# Redesigning an antibody Fv against YkgD

The target was the transcriptional regulator YkgD from Enterobacteriaceae.

Target sequence: MDALSRLLMLNAPQGTIDKNCVLGSDWQLPHGAGELSVIRWHALTQGAAKLEMPTGEIFTLRPGNVVLLPQNSAHRLSHVDNESTCIVCGTLRLQHSARYFLTSLPETLFFSTG

Starting Fv, numbered sequentially along each chain: VH: QVQLQESGPGLVAPSQSLSITCTVSGFSLSKNGVNWVRQPPGKGLEWLGMISPTDFTVYNSALKSRLSISKDNSKSQVFLKMNSLHTDDTARYYCARNDKRNIAYWGQGTTLTVSS VL: DIVLTQSPASLSASVGETVTITCRASGNIGKRLAWYQQKQGKSPQLLVYSASKLADGVPSRFSGSGSGTQYSLKINSLQPEDFGSYYCQHRSGYSLTFGGGTKLEIK

Predicted structure:
Amino acid sequence: MDALSRLLMLNAPQGTIDKNCVLGSDWQLPHGAGELSVIRWHALTQGAAKLEMPTGEIFTLRPGNVVLLPQNSAHRLSHVDNESTCIVCGTLRLQHSARYFLTSLPETLFFSTG
Amino acid sequence: QVQLQESGPGLVAPSQSLSITCTVSGFSLSKNGVNWVRQPPGKGLEWLGMISPTDFTVYNSALKSRLSISKDNSKSQVFLKMNSLHTDDTARYYCARNDKRNIAYWGQGTTLTVSS
Amino acid sequence: DIVLTQSPASLSASVGETVTITCRASGNIGKRLAWYQQKQGKSPQLLVYSASKLADGVPSRFSGSGSGTQYSLKINSLQPEDFGSYYCQHRSGYSLTFGGGTKLEIK
């Protein structure tokens, strides 16, 4: 069990879940930087999306992919093609003491359920 | 190798508009964001704005009503436009590319003088 | 918006001395701070990122430190090539902010 999974199991996180479905070829979902004890996450359920970091790095998300932002960094999600896209978005709030561990993690963590 | 080079008009009258072109090589504008920064003579650096790989633009809040940044990926060019110039806009203008989390690649800059 | 306040605005020092330049942020920036060196007539160059990590090719006599709202750049045993201006910088998402700068002059 990795250190992030252990932290989440021990801290009983609080969070929000939201779902966004967008259609067409010209959508963007911006996210500002947030509190350091909060993990932002996105799960792609249909279609495809680009995740752009402020550094200019771009990652492609496909159905079954989940991305976590352990440092709650600013980012943008945007369209790839004219496909209908469904994304589940949310946060996990941890105790403020967890911020020391979270700031040691990469700005993005990718998981695949396939 | 990564290179950025600014070209602009040099001298412009007050109330007119500025257009500066940043020509880049050694990297793709579809994968890298570009920033604009200026430096008045004898003064510090002032960030003006940026354009992201996906054409998202962000501007310095104090200047945003006068600024427009655009690009042409196929020409490897980024454009800075600034309207309603005044003498305080006299500065050296840089374009610069991010490296990871910071700006590590800078052009040599081009000087703009706003004078009647 | 985060405001960065550098001090001192100017500093005179001799070769071989050790100097420290400070940068105060108007709010907690979580070590998301960089330092740049600009020699006279040249473009800025990155020295330190993430508050304390040296950029490639930067001599070990440079060191960065700090957390929260208080950050410092230390230059041990100044060399002739170290004279110039120094800027701290923070990135909040896509937006960048620079400090006002510190001019380091030879005494």

All structures and binding effects described here were computed, not measured.

## Round 1: heavy-chain Asp31 and Lys101

With aspartate in place of heavy-chain Lys31 and lysine in place of heavy-chain Arg101, predicted affinity rose. The starting Fv had no reliable placement on the target. Now Asp31, in CDR-H1, grazed target Gly56, while Lys101, in CDR-H3, made no lasting contact. These sparse contacts did not explain the gain, and neither change could be credited alone. The pair became the current lead.

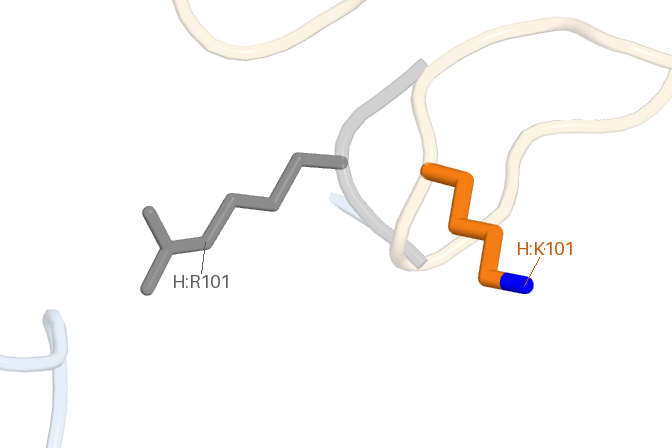
Lysine in place of heavy-chain Arg101, overlaid on the new pose with the old side chain gray and the new orange; target residues, blue elsewhere, are too distant to appear. Only one of the repeated predictions is pictured each time, with dashes for its possible hydrogen bonds; the text follows the consensus of the predictions, so the two can differ.

## Round 2: light-chain Lys93 and Val94

Lysine in place of light-chain Gly93, with valine in place of light-chain Tyr94, scored far below the current lead. In CDR-L3, Gly93 had brushed target Pro54 and Ala74, while Tyr94 had hydrogen-bonded to the target's Glu52 backbone and rested against its Met53, Pro54 and Arg76. The variant could not be placed reliably. Crowding by lysine or valine's lack of a polar group may have contributed.

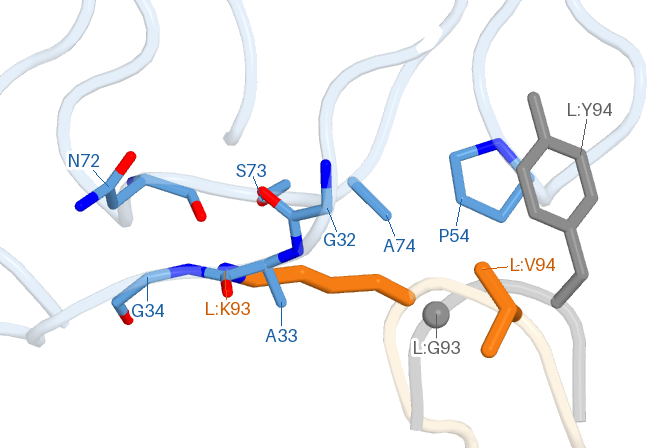
Light-chain Lys93 and Val94 on the earlier pose, near target Pro54 and Ala74.

## Round 3: heavy-chain Thr52

The calculation favored threonine in place of heavy-chain Ser52, in CDR-H2. Threonine kept serine's hydrogen bond to target Glu52 and also packed against that residue, plausibly through its extra methyl group. Light-chain Tyr94 gained contact with target His75, while heavy-chain Asn98 stopped packing against target Thr55. Thr52 was carried forward.

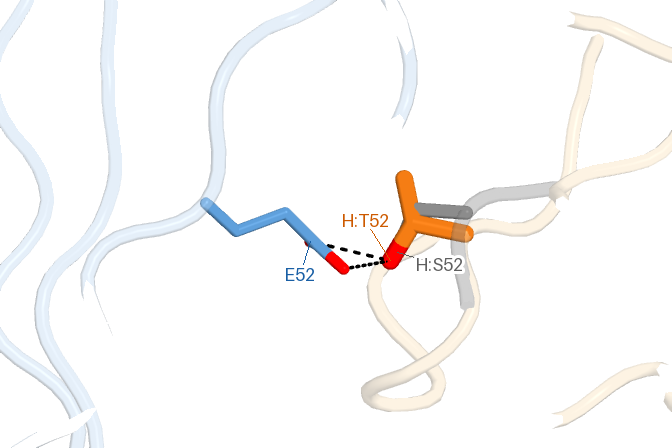
Threonine in place of heavy-chain Ser52, beside target Glu52.

## Round 4: heavy-chain Gly54

Glycine in place of heavy-chain Thr54 made predicted affinity fall sharply. This CDR-H2 threonine had packed against target Glu52 and hydrogen-bonded to it through both backbone and side chain. With glycine, no dependable pose emerged, suggesting that this version of the interface relied on the threonine's grip.

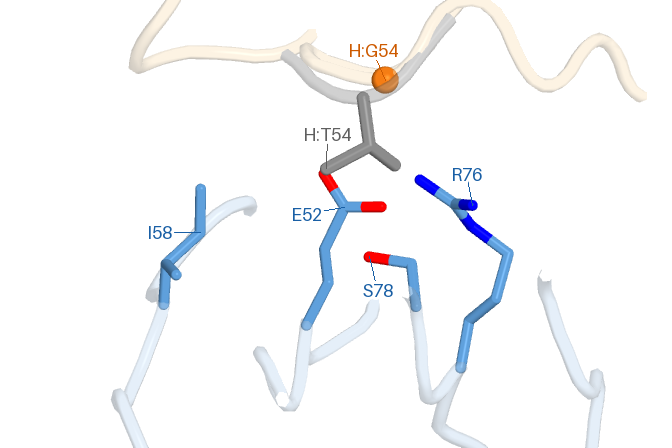
Glycine in place of heavy-chain Thr54, near target Glu52 and Arg76.

## Round 5: light-chain Ser94

Serine in place of light-chain Tyr94 left predicted affinity about level. Tyrosine had spread across target Met53, Pro54 and Ala74 through Arg76, whereas serine hydrogen-bonded to the Ala74 backbone in a shifted pose. Heavy-chain Thr52 and Phe56 gained packing against target Pro54, and heavy-chain Thr54 moved its backbone hydrogen bond from target Glu52 to Arg76. Gains and losses apparently balanced, and Tyr94 stayed.

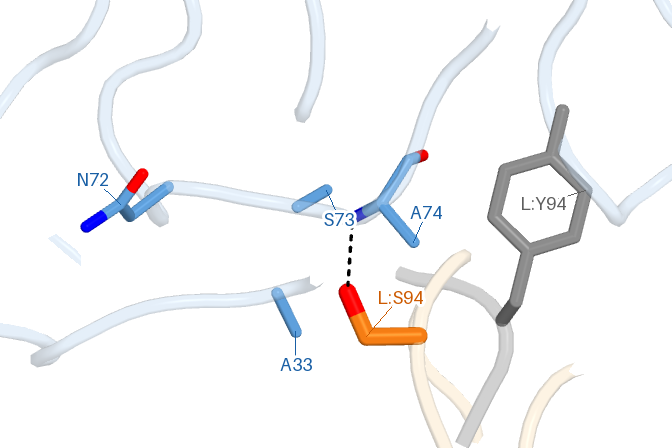
Serine in place of light-chain Tyr94, overlaid on the new pose near target Ser73 and Ala74.

## Round 6: light-chain Lys91

Lysine in place of light-chain Arg91 was strongly disfavored by the calculation. The CDR-L3 arginine had only skimmed target Pro54 and Thr55, yet the variant had no convincing pose despite keeping the positive charge. Such light contacts did not account for the drop.

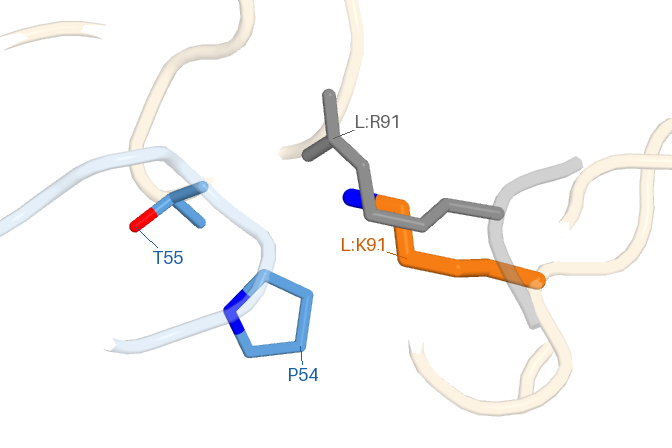
Lysine in place of light-chain Arg91, near target Pro54 and Thr55.

## Round 7: heavy-chain Ile52 and Tyr54

With isoleucine in place of heavy-chain Thr52 and tyrosine in place of heavy-chain Thr54, predicted affinity decreased steeply. Both threonines had hydrogen-bonded to and packed against target Glu52, and the variant found no trustworthy pose. Isoleucine has no hydroxyl and tyrosine holds its own much farther out, so the pair probably suited that carboxylate poorly.

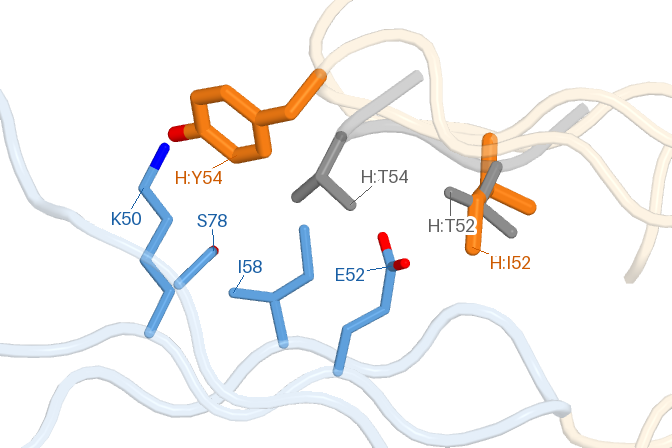
Heavy-chain Ile52 and Tyr54 on the earlier pose, near target Lys50 and Glu52.

## Round 8: heavy-chain Gly54 and light-chain Asn94

Glycine in place of heavy-chain Thr54, with asparagine in place of light-chain Tyr94, scored above the current lead. The pose shifted, and Gly54 hydrogen-bonded through its backbone to target Glu52 and Arg76. Asn94 left tyrosine's patch around target Pro54 to pack against target Ala33 and Ser73 and hydrogen-bond to the backbone of Gln71 and Ala74. Heavy-chain Met50, Thr52 and Phe56 closed on target Pro54, though heavy-chain Lys100 lost its salt bridge to target Glu57.

Glycine alone had scored far lower, so its value evidently depended on its partner, perhaps because the smaller residue at light-chain 94 allowed the shift. Both changes were kept.

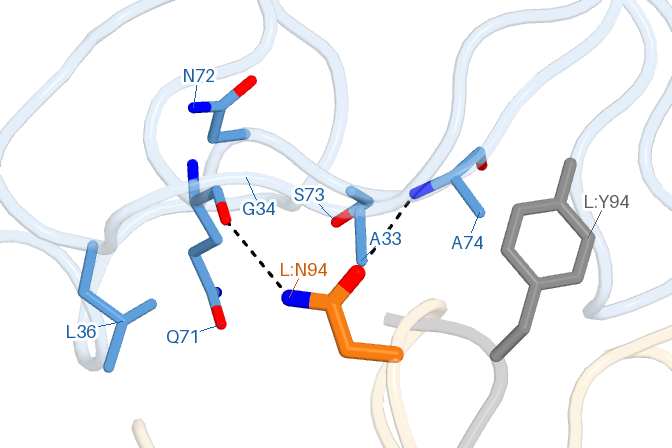
Asparagine in place of light-chain Tyr94, overlaid on the new pose near target Ala33, Gln71 and Ala74.

## Round 9: heavy-chain Asp98

Predicted affinity fell with aspartate in place of heavy-chain Asn98. The CDR-H3 asparagine had hydrogen-bonded to the backbone of target Pro54, while aspartate merely grazed target Thr55. A carboxylate cannot donate a hydrogen bond to a backbone carbonyl as an amide can, which may explain the loss.

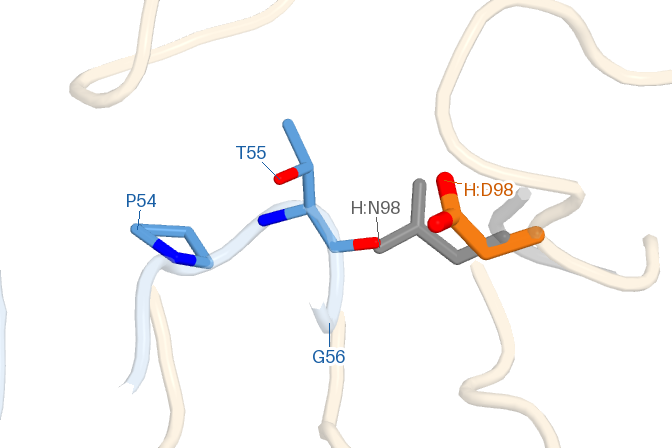
Aspartate in place of heavy-chain Asn98, near target Pro54 and Thr55.

## Round 10: heavy-chain Met56

Methionine in place of heavy-chain Phe56 increased predicted affinity. The CDR-H2 ring had lain against target Pro54, Ala74, His75 and Arg76. Methionine gave up Arg76 but kept the rest and reached target Glu52 and Met53, so a flexible hydrophobic chain seemed to follow this surface better than a rigid ring. Met56 joined the current lead.

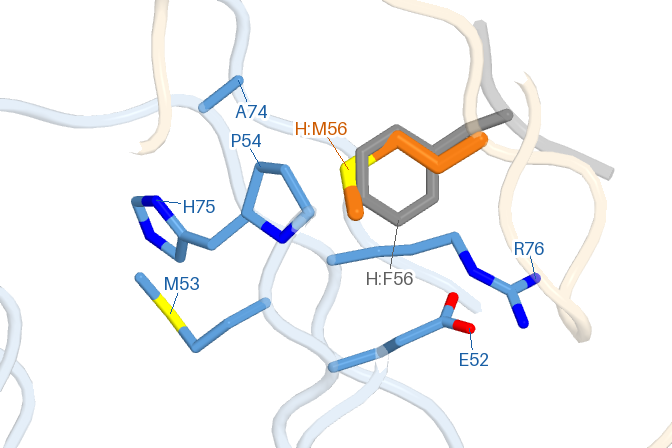
Methionine in place of heavy-chain Phe56, among target Glu52, Met53, Pro54 and His75.

## Round 11: heavy-chain Leu98

The calculation disfavored leucine in place of heavy-chain Asn98. The hydrogen bond to the target's Pro54 backbone vanished, leucine made no lasting contact, and heavy-chain Lys100 came away from target Glu57. As with aspartate, the missing donor was a likely cause.

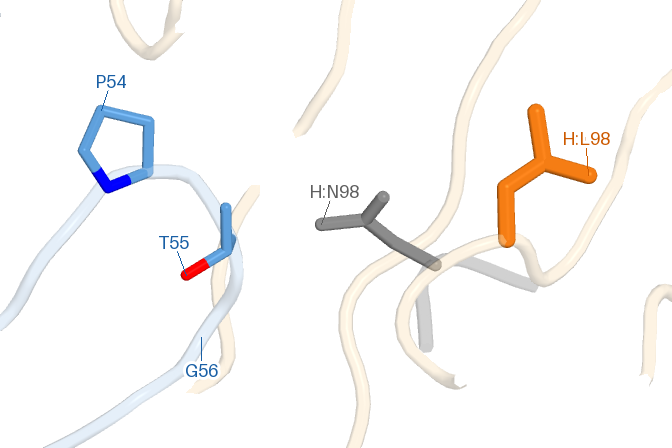
Leucine in place of heavy-chain Asn98, near target Pro54, Thr55 and Gly56.

## Round 12: heavy-chain Ile54 and light-chain Ala92

Isoleucine in place of heavy-chain Gly54, with alanine in place of light-chain Ser92, scored far below the current lead. Gly54's backbone had bonded to target Glu52 and Arg76, while Ser92, in CDR-L3, had lightly touched target Gln71 and Glu107. No reliable pose remained. Isoleucine may have obstructed the close backbone approach, though alanine could have shared the blame.

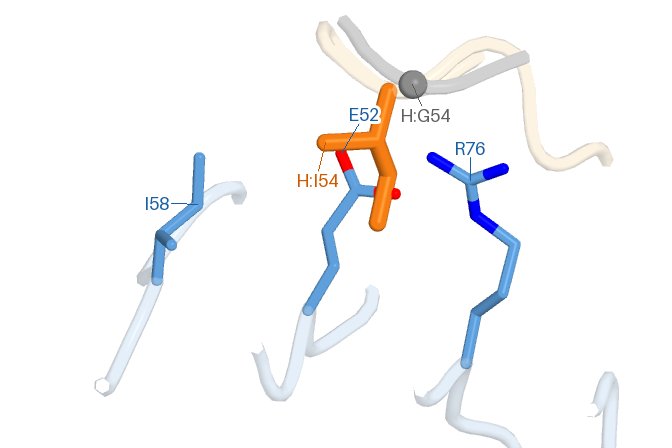
Isoleucine in place of heavy-chain Gly54 on the earlier pose, near target Glu52 and Arg76.

## Round 13: heavy-chain Val33

With valine in place of heavy-chain Gly33, predicted affinity rose. The CDR-H1 glycine had no persistent contact, and valine only brushed target Pro54, Thr55 and Gly56, so the benefit was probably indirect. Heavy-chain Lys101 now packed against target Thr55 and formed a salt bridge with target Glu57, and light-chain Arg91 paired with target Glu107. These gains apparently outweighed losses that included heavy-chain Asn98's hydrogen bond to target Pro54. Val33 was retained.

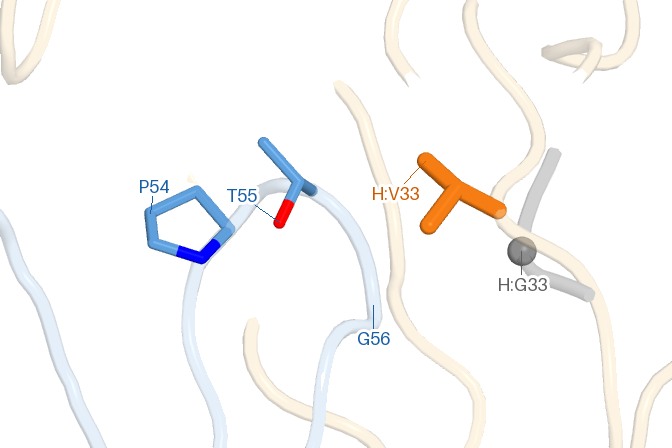
Valine in place of heavy-chain Gly33, near target Pro54, Thr55 and Gly56.

## Round 14: heavy-chain Leu98 and light-chain Val92

Predicted affinity was essentially unchanged with leucine in place of heavy-chain Asn98 and valine in place of light-chain Ser92. Leucine packed against target Thr55, which asparagine now only grazed. Valine exchanged serine's hydrogen bond to target Gln71 for packing against Gln71 and Thr103, while light-chain Asn28 and Asn94 lost bonds to the target's backbone. Leucine may have cost less this time because Asn98's hydrogen bond was already gone. Neither change was adopted.

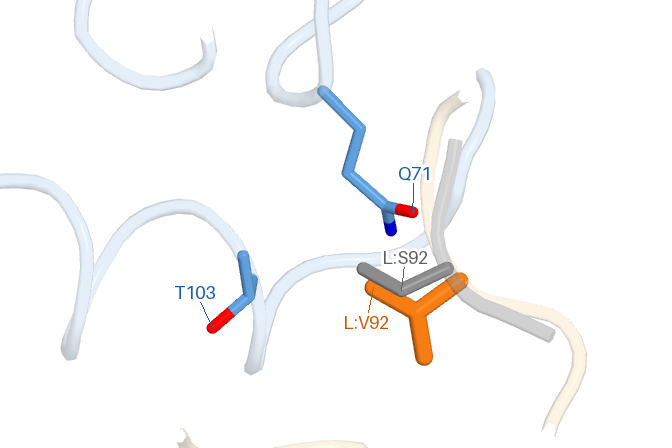
Valine in place of light-chain Ser92, beside target Gln71 and Thr103.

## Round 15: heavy-chain His52 and Asn101

Histidine in place of heavy-chain Thr52, with asparagine in place of heavy-chain Lys101, was heavily disfavored by the calculation. Thr52 had bonded to target Glu52 and packed against target Pro54, while Lys101 had paired with target Glu57. The variant had no credible pose, possibly because histidine was too bulky, asparagine lacked the charge, or both.

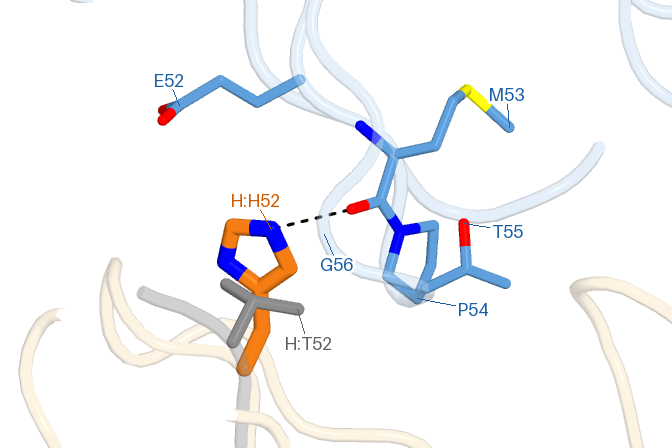
Histidine in place of heavy-chain Thr52, near target Glu52 and Pro54.

## Round 16: light-chain Tyr92

Tyrosine in place of light-chain Ser92 decreased predicted affinity. Serine's hydrogen bond to target Gln71 gave way to packing against target Leu36. Since the variant containing valine had held level without that bond, tyrosine's size may have mattered too.

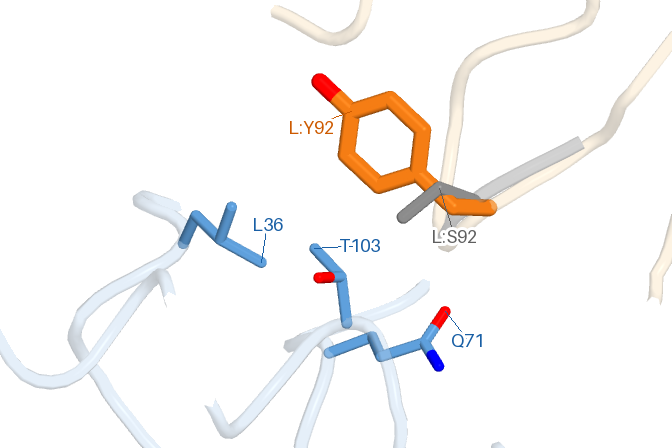
Tyrosine in place of light-chain Ser92, near target Leu36, Gln71 and Thr103.

## What the predictions favor against YkgD

The best design came from round 13 and scored far above the start, with a confidently predicted interface. It carried heavy-chain Asp31, Val33, Thr52, Gly54, Met56 and Lys101, plus light-chain Asn94.

Final sequence: VH: QVQLQESGPGLVAPSQSLSITCTVSGFSLSDNVVNWVRQPPGKGLEWLGMITPGDMTVYNSALKSRLSISKDNSKSQVFLKMNSLHTDDTARYYCARNDKKNIAYWGQGTTLTVSS VL: DIVLTQSPASLSASVGETVTITCRASGNIGKRLAWYQQKQGKSPQLLVYSASKLADGVPSRFSGSGSGTQYSLKINSLQPEDFGSYYCQHRSGNSLTFGGGTKLEIK

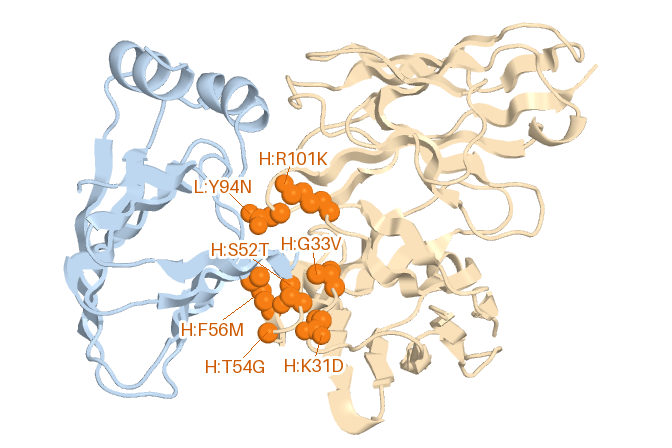
The final complex, with the target pale blue, the binder pale orange and side chains that differ from the start as orange spheres.

On the heavy chain, the predictions favor hydrophobic packing around target Pro54, supplied by Met50, Thr52 and a flexible Met56. Target Glu52 is best met by a small hydroxyl residue at heavy-chain 52 and by the backbone of heavy-chain Gly54, a glycine favored only alongside light-chain Asn94. Positive side chains at heavy-chain 101 and light-chain 91 meet target Glu57 and Glu107, with both salt bridges appearing once heavy-chain Val33 is present.

On the light chain, the predictions favor compact residues able to hydrogen-bond: Ser92 and the Gly93 backbone address target Gln71, while Asn94 bonds to the backbone of target Gly34, Asn72 and Ala74. Light-chain Ile2, Asn28 and Arg32 hold the target's Thr103 to Leu105 stretch.

The calculations argue against lysine at light-chain 91, tyrosine at light-chain 92, and replacing heavy-chain Asn98 while it donates a hydrogen bond. Bulky residues at heavy-chain 52 or 54 and light-chain 93 also look risky, though they were tested only in paired changes.